Side-chain replacements in a nanobody against a TACK group glutaredoxin domain-containing protein

The site on this glutaredoxin domain-containing protein from the TACK group mixes hydrophobic side chains with hydroxyl groups and carboxylates. A binder must cover the former while compensating the polar groups for any water it displaces. The binder here is a 117-residue nanobody, and every structure and change in binding described is computed, not measured.

Target sequence: MVTKVKLYVSPQCPRCEVLKKALNEMGVKYDVLDISESDVMADLVMKDIFLTETPALELGNRFFYAEDLFNGDKLLIDKLREILKSKEEG

Starting nanobody: QLQLVESGGGLVQAGGSLRLSCTASGSIHGMGWFRQGPGKEREFVASISKSGGSTTYVDSVKGRFTISRDNAKNTLYLQMNSLKSEDTAVYYCAASVRRGGEKEVHWGKGTRVTVSS

Predicted structure:
Amino acid sequence: MVTKVKLYVSPQCPRCEVLKKALNEMGVKYDVLDISESDVMADLVMKDIFLTETPALELGNRFFYAEDLFNGDKLLIDKLREILKSKEEG
Amino acid sequence: QLQLVESGGGLVQAGGSLRLSCTASGSIHGMGWFRQGPGKEREFVASISKSGGSTTYVDSVKGRFTISRDNAKNTLYLQMNSLKSEDTAVYYCAASVRRGGEKEVHWGKGTRVTVSS
């Protein structure tokens, strides 16, 4: 079973572009969900999740927020690799 | 306990303006507004990051509504201009907080906005 990667973004989001670039360079396939679309945020709220910053990653039942993935504007690339590695092998 | 208190709702004619406020009683991170119209599900309206540097709006309010916050007063605002009848709803303040490394969502009790033609 292939774990679905969902990338949550917002308009005019430089960190979202940084994370997209990193995921693309790693060959990771992902769906992009824009939180400015009402149904996207509505679905998240049903899970008791309210995003006020982007990006965020959802891998199966795990959720990683912008502050988990970035230190300021710098992507924590080693943590991202660790997160993505664990989705396959555990 | 964190409490969120909304104010500024009321009756306004179409084309008019209202400014909603939401004051938080404790430490908060990100904040935003949702609304629930008659017979509809609660929908997202706008959000703002803790710093105020990142804002997001649902397309239906873009260009008409402006979200802002005053962290010194722990207060969230929604300036609503060019109001339409479809903006009629109970508007809810929402806040995310960090507790023990996990985030929680807290809700206000809502303030009613009625837009008449």

Numbering is sequential along each chain and follows no antibody scheme. Residues belong to the nanobody unless assigned to the target. Each mutant is made from the current lead, initially the starting nanobody, and compared with it.

M31F and I48L replace residues that graze target Thr52, with Met31 also brushing target Phe50. Evaluated together, they hurt predicted binding. The mutant cannot be placed reliably on the target, so contacts offer no explanation.

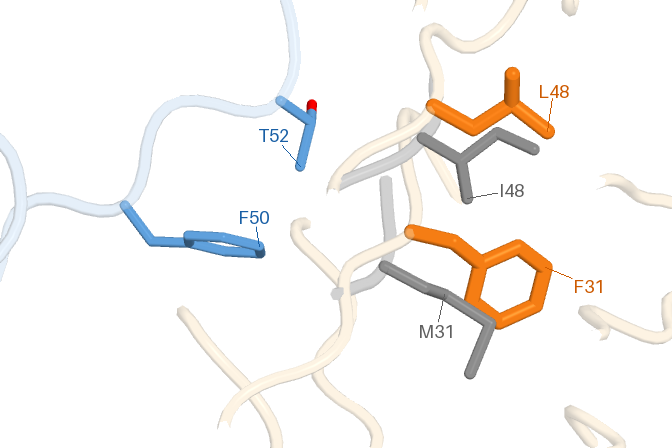
M31F and I48L near target Phe50 and Thr52, with old side chains gray, new ones orange and target residues blue. In every panel, a dashed line is a polar contact in that particular model; some don't hold up in repeat predictions, and the text doesn't count them.

G30F and G32I add side chains near target Thr52 and Phe50, respectively, while K103D replaces a lysine that rests on target Tyr65 and forms a salt bridge with target Glu67. The combination probably impairs binding, according to the model. Its geometry is uncertain, but crowding at the former glycines and repulsion between Asp103 and target Glu67 are both plausible.

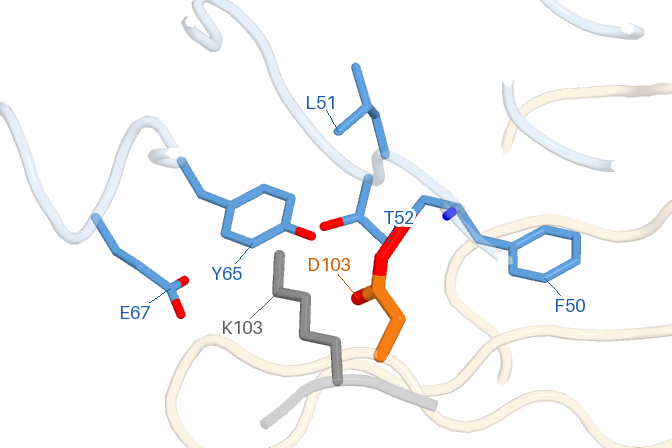
K103D with target Phe50, Leu51, Thr52, Tyr65 and Glu67.

G30A alters a glycine in slight contact with target Thr52, and A94R an alanine seated against target Phe50. Of the two designs, the current lead is the better predicted binder. No dependable complex emerges for the mutant, although a long, charged arginine seems ill suited to a small hydrophobic contact.

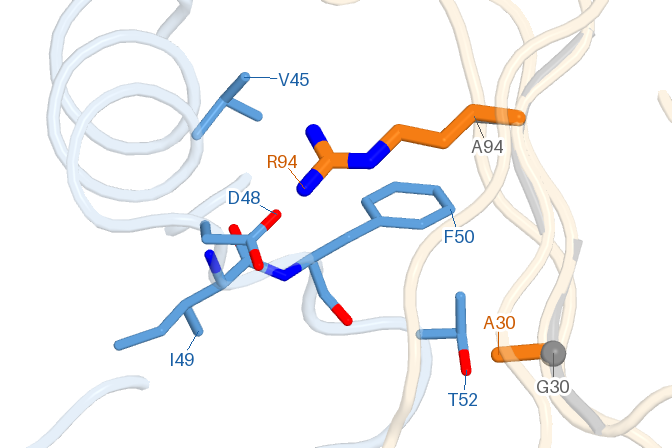
A94R and G30A, overlaid on the current lead's pose, with target Val45, Phe50 and Thr52.

S47N and A94E change two residues that lie against target Phe50, with Ser47 also meeting target Thr52. The main point about this pair is that it weakens the modelled interaction. The new contacts are unresolved; burying a carboxylate beside an aromatic ring could be costly, as could enlarging the serine.

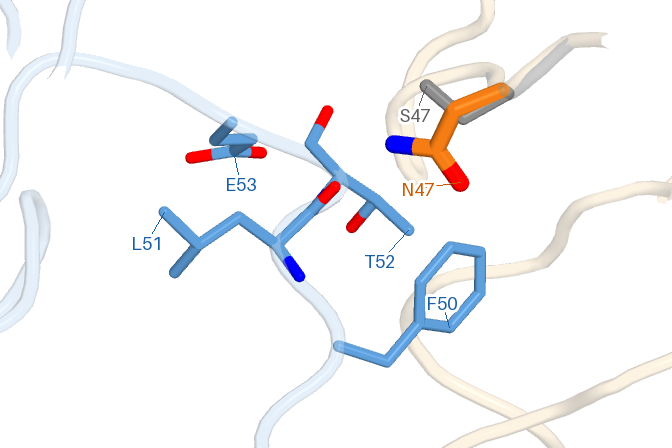
S47N, overlaid on the current lead's pose, with target Phe50, Leu51, Thr52 and Glu53.

K103S removes the lysine that engages target Tyr65 and Glu67, and E104Y replaces a glutamate with no persistent target contact. Carrying both, the nanobody is predicted to bind better, and it becomes the current lead. Ser103 only skims target Asp48, Ile49 and Tyr65, and Tyr104 grazes target Asp48. Elsewhere, His29 gains a hydrogen bond to target Glu67, while Ser96 settles against target Phe50 and hydrogen-bonds to its backbone. These gains, perhaps with less negative charge near target Asp48, may outweigh the lost salt bridge.

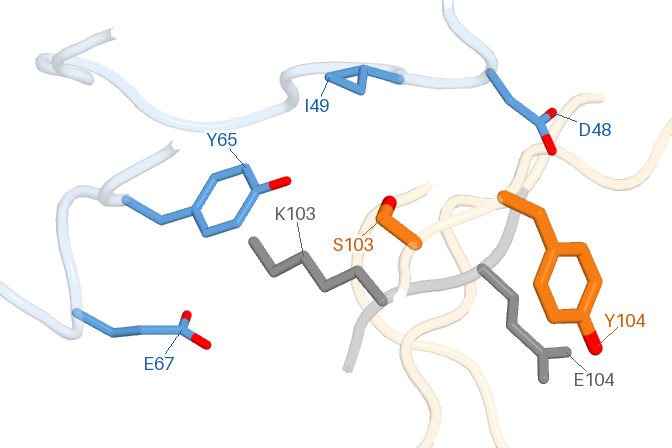
K103S and E104Y with target Asp48, Ile49, Tyr65 and Glu67.

S49N changes a serine that lies against target Glu53 and shares a backbone hydrogen bond with target Thr52. It comes with S54T and A95V, at light contacts with target Thr52 and Phe50, respectively. Their computed effect on binding is a reduction. The mutant has no well-defined placement, so crowding by the larger side chains is only a possibility.

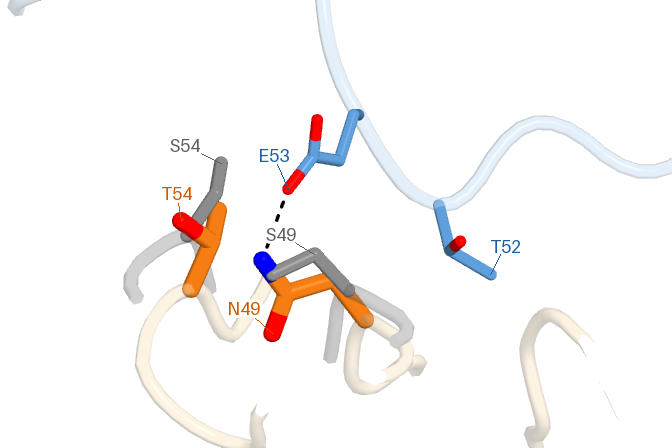
S49N and S54T with target Thr52 and Glu53.

S49F replaces the same serine beside target Thr52 and Glu53, while R98I removes an arginine that leans on target Tyr65 and pairs with target Glu67. On evaluation, the pair greatly hurts predicted binding. No trustworthy structure results, but the ring may not fit at position 49, and isoleucine cannot maintain a salt bridge.

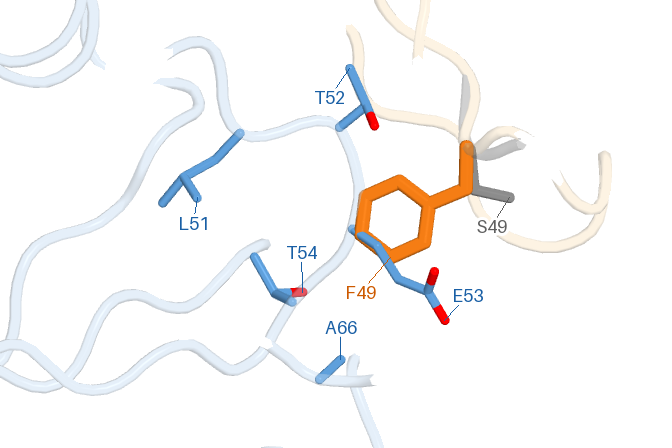
S49F, overlaid on the current lead's pose, with target Leu51, Thr52, Glu53, Thr54 and Ala66.

S54K, R98S and S103R replace that arginine and two lightly engaged serines, Ser54 near target Thr52 and Ser103 near target Asp48, Ile49 and Tyr65. In the model they probably make little difference to binding, and they are not kept. Ser98 makes no lasting contact, but Arg103 takes over the packing on target Tyr65 and the salt bridge to target Glu67. Lys54 hydrogen-bonds to target Ser10 and the backbone of target Pro11, while His29 and Ser96 lose their hydrogen bonds. The exchanges appear to balance, suggesting that either position 98 or 103 can supply the positive charge.

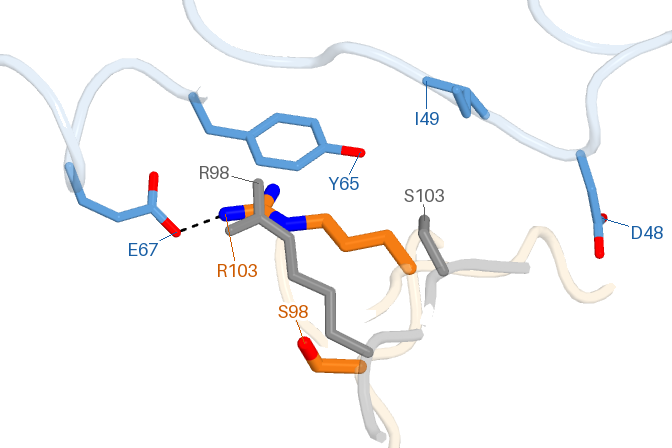
S103R and R98S with target Asp48, Ile49, Tyr65 and Glu67.

R99L, S103Y and Y104P change a loosely engaged stretch: Arg99 has no stable contact, Ser103 skims target Asp48, Ile49 and Tyr65, and Tyr104 grazes target Asp48. Between this mutant and the current lead, the better predicted binder is the mutant, and all three replacements are carried forward. Tyr103 lies against target Tyr65, hydrogen-bonds to target Glu67 and pairs backbone to backbone with target Phe50. Leu99 and Pro104 touch no more than their predecessors.

Elsewhere, Phe44 gains a backbone hydrogen bond to target Ser38 but leaves target Phe50, and Arg98 packs against target Glu67. His29 loses its bond to that glutamate, and Ser47 its packing on target Thr52. Tyrosine's ring and hydroxyl plausibly suit the aromatic and acidic patch, and proline may stiffen the loop, but neither contribution is isolated.

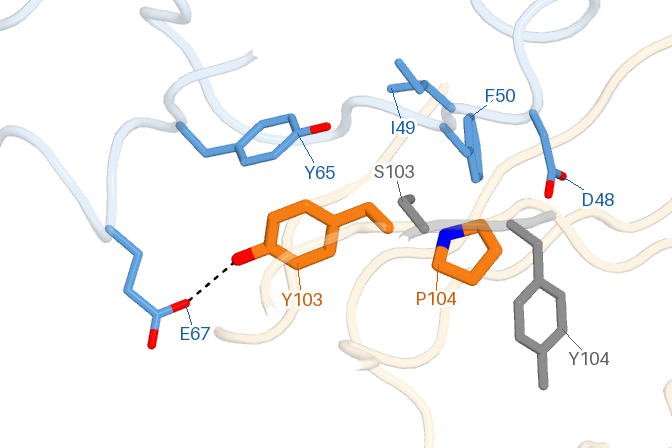
S103Y and Y104P with target Asp48, Ile49, Phe50, Tyr65 and Glu67.

S47T adds a methyl group to the serine against target Phe50, and I48L reshapes a marginal contact with target Thr52. The essential result is a weaker predicted interaction. Thr47 meets both target Phe50 and Thr52, and Leu48 remains marginal, but the backbone hydrogen bonds from Phe44 to target Ser38 and from Val105 to target Asp48 disappear. A local gain may thus unsettle the wider interface.

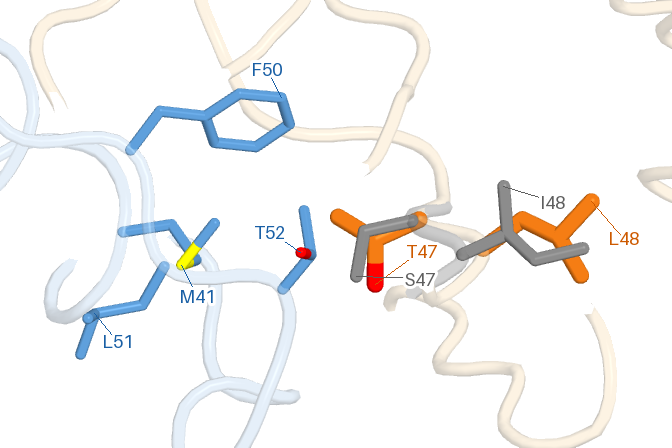
S47T and I48L with target Met41, Phe50, Leu51 and Thr52.

A94Y and A95F put aromatic rings where Ala94 abuts target Phe50 and Ala95 just reaches it. With these replacements, the nanobody is expected to bind far worse than the current lead. Its orientation is undetermined, and the likely difficulty is too little room beside the target's ring.

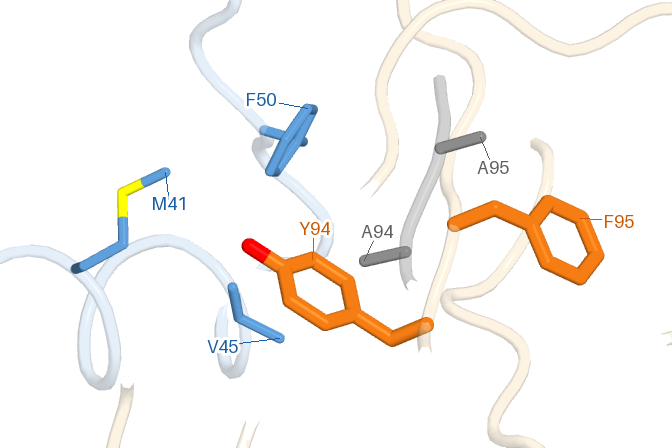
A94Y and A95F with target Met41, Val45 and Phe50.

G32W and S54Y replace residues in slight contact with target Phe50 and Thr52, respectively. Judged against the current lead, their effect is a large reduction in predicted binding. New contacts cannot be assigned, but tryptophan may fill space that glycine leaves for the target.

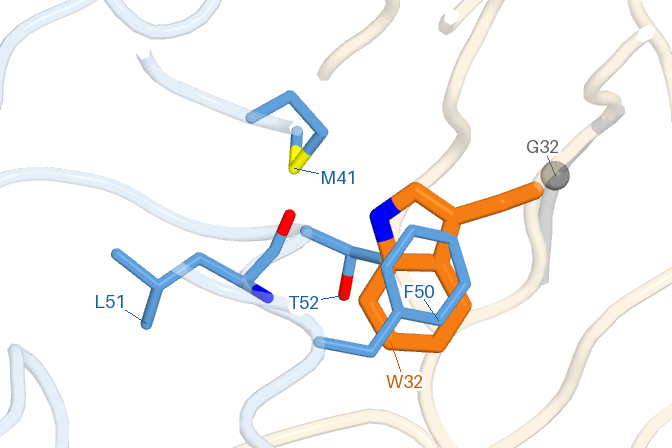
G32W, overlaid on the current lead's pose, with target Met41, Phe50, Leu51 and Thr52.

G32I and S54H revisit those light contacts with target Phe50 and Thr52. When modelled, this pair severely hurts binding, again without a reliable complex. Every mutant that enlarges Gly32 fares worse, whereas a lysine at position 54 appears in a neutral one. This points to position 32 without isolating it.

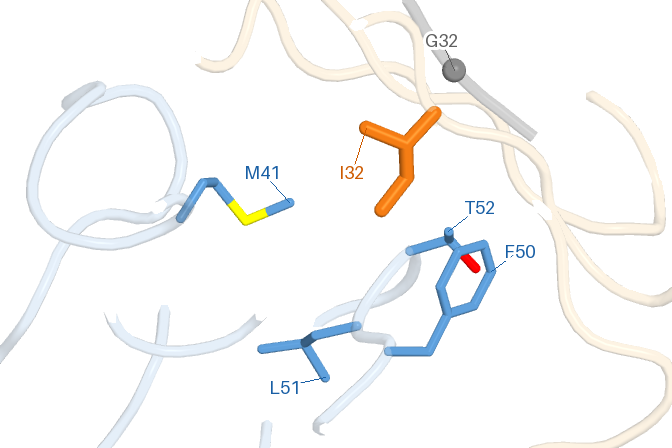
G32I with target Met41, Phe50, Leu51 and Thr52.

S47V and S49R replace the serines against target Phe50 and Glu53, respectively, and G101A a glycine that brushes target Tyr65. The prediction is that they probably impair binding, and by a wide margin. The arrangement is too uncertain to show whether Arg49 pairs with target Glu53, and added bulk may override any charge attraction.

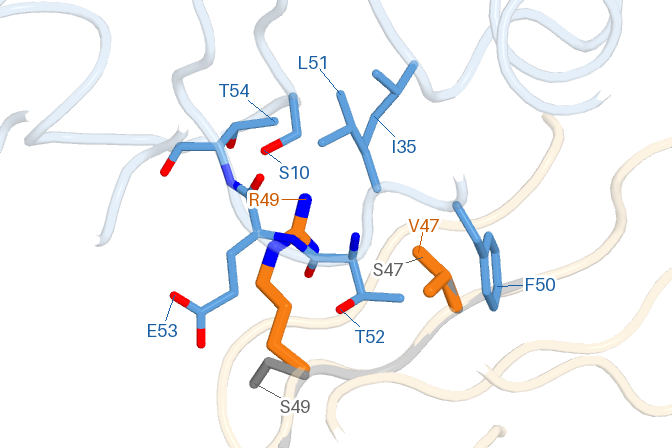
S49R and S47V, overlaid on the current lead's pose, with target Ile35, Phe50, Thr52 and Glu53.

M31Y changes a residue on the fringe of target Phe50 and Thr52, while R98N removes salt bridges to target Glu67 and Asp68. Of the two designs, the current lead is by far the better predicted binder. The mutant finds no clear binding mode. Lost charge pairing is a reasonable explanation, since no Arg103 compensates here, although Tyr31 may also contribute.

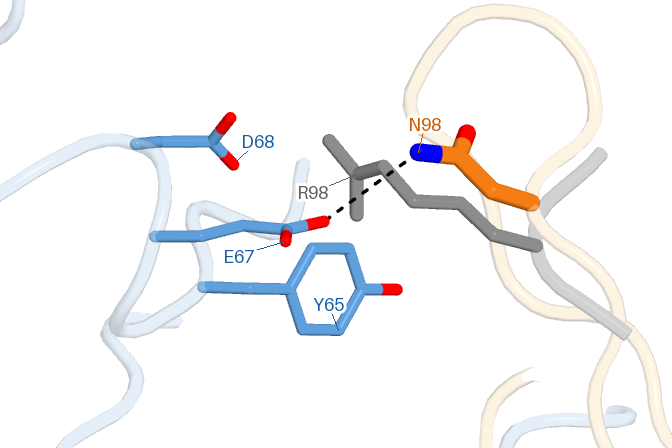
R98N with target Tyr65, Glu67 and Asp68.

A95I and P104L alter glancing contacts with target Phe50 and Asp48, respectively, and V105L replaces a valine that lies against both and hydrogen-bonds to the aspartate through its backbone. The central finding is a much weaker computed interaction. Ile95 and Leu104 add no packing, while Leu105 meets target Val45 and Phe50 but lets go of target Asp48. Phe44 also loses its bond to target Ser38, suggesting that the larger residues shift how the nanobody sits.

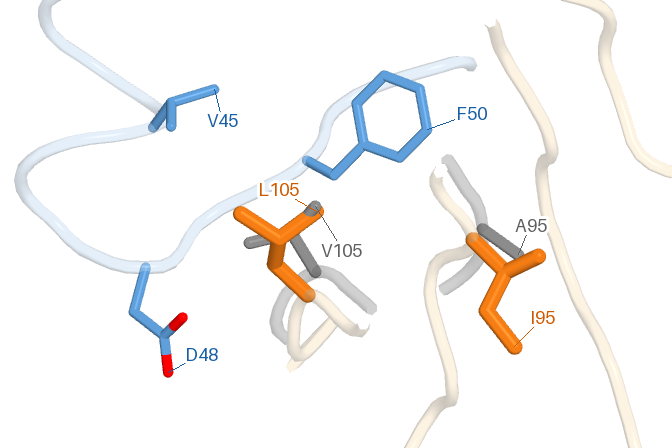
V105L and A95I with target Val45, Asp48 and Phe50.

A95V, G101Y and P104Y replace residues that just reach target Phe50, Tyr65 and Asp48, respectively. Carrying them, the nanobody is predicted to bind far worse. All three contacts remain slight, with Tyr101 skimming target Phe63, Tyr65 and Asp68. The Tyr103 backbone switches its hydrogen bond from target Phe50 to target Tyr65, Ser96 bonds to the backbone of target Phe50, and Val105 now bonds to target Asp48 backbone to backbone. The loop appears rearranged, but these exchanges do not explain so large a loss.

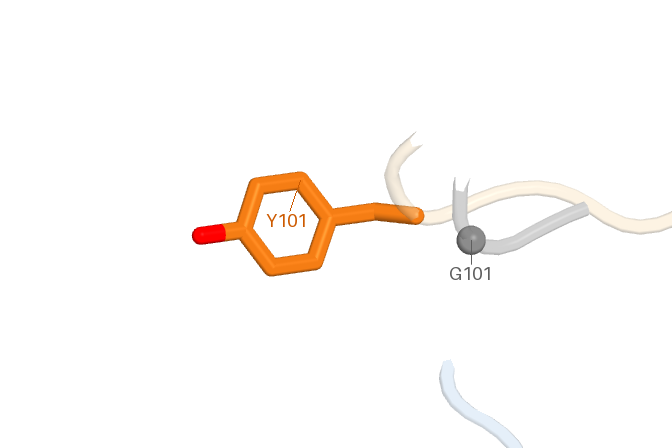
G101Y, with no target residue close enough to be drawn.

H29D replaces a histidine that grazes target Thr52 and Glu67, and E102L a glutamate that grazes target Tyr65. Their effect on predicted binding is a large improvement, and both are kept. Asp29 makes no persistent contact, whereas Leu102 nestles against target Asp48 and Ile49. Target Tyr65 gains packing from Arg98 and a backbone hydrogen bond from Gly101, and Ser47 regains target Thr52. In exchange, Val105 leaves target Asp48 and Trp107 leaves target Val45. Trading a carboxylate for a hydrophobic side chain beside an acidic surface is the likeliest reason, though H29D may contribute.

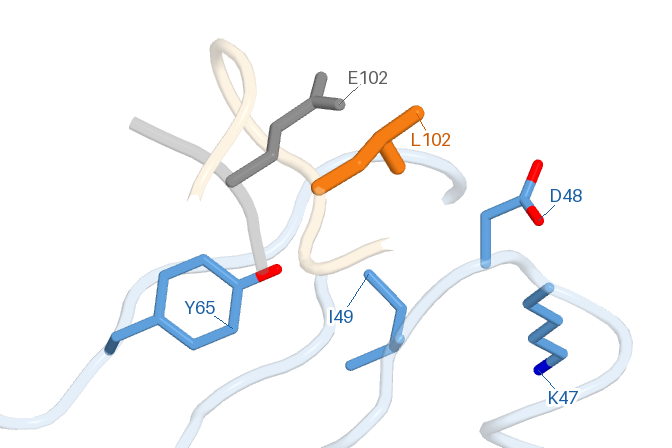
E102L with target Lys47, Asp48, Ile49 and Tyr65.

This mutant is the best design overall. It differs from the start by H29D, R99L, E102L, K103Y and E104P, and is predicted to bind far better, through a confidently modelled interface.

Final nanobody: QLQLVESGGGLVQAGGSLRLSCTASGSIDGMGWFRQGPGKEREFVASISKSGGSTTYVDSVKGRFTISRDNAKNTLYLQMNSLKSEDTAVYYCAASVRLGGLYPVHWGKGTRVTVSS

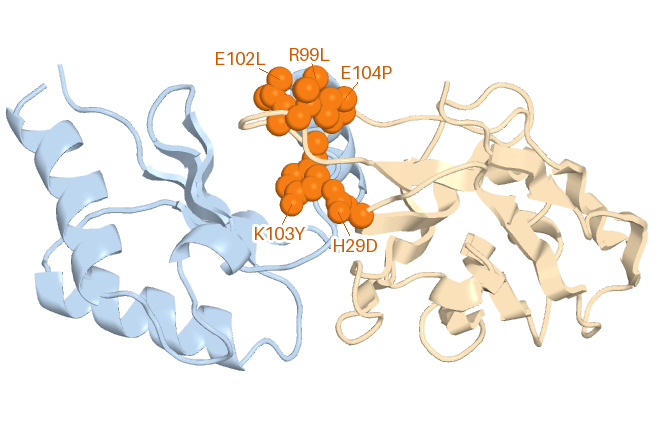
The whole final complex, with the target pale blue, the nanobody pale orange and side chains that differ from the start as orange spheres.

The predictions favor a close, largely hydrophobic enclosure for target Phe50, formed by Phe34, Ser47, Ala94, Ser96, Tyr103 and Val105. Phe34, Phe44 and Val105 cover the helical surface bearing target Met41 and Val45, while Thr56 meets target Ile35 and Ser36, and Ser49 meets target Glu53. They also favor a hydrophobic residue at 102 beside target Ile49, a tyrosine at 103 that offers both packing and hydrogen bonding, and a positive charge, here Arg98, within reach of target Glu67 and Asp68.

Because the replacements come in groups, advice on single positions is inferred. The predictions favor keeping positions 30, 32, 47, 49, 94, 95 and 101 small and retaining valine at 105. They disfavor bulk or charge beside target Phe50, acidic residues at 102 to 104, and removal of Arg98 without another partner for the target's carboxylates.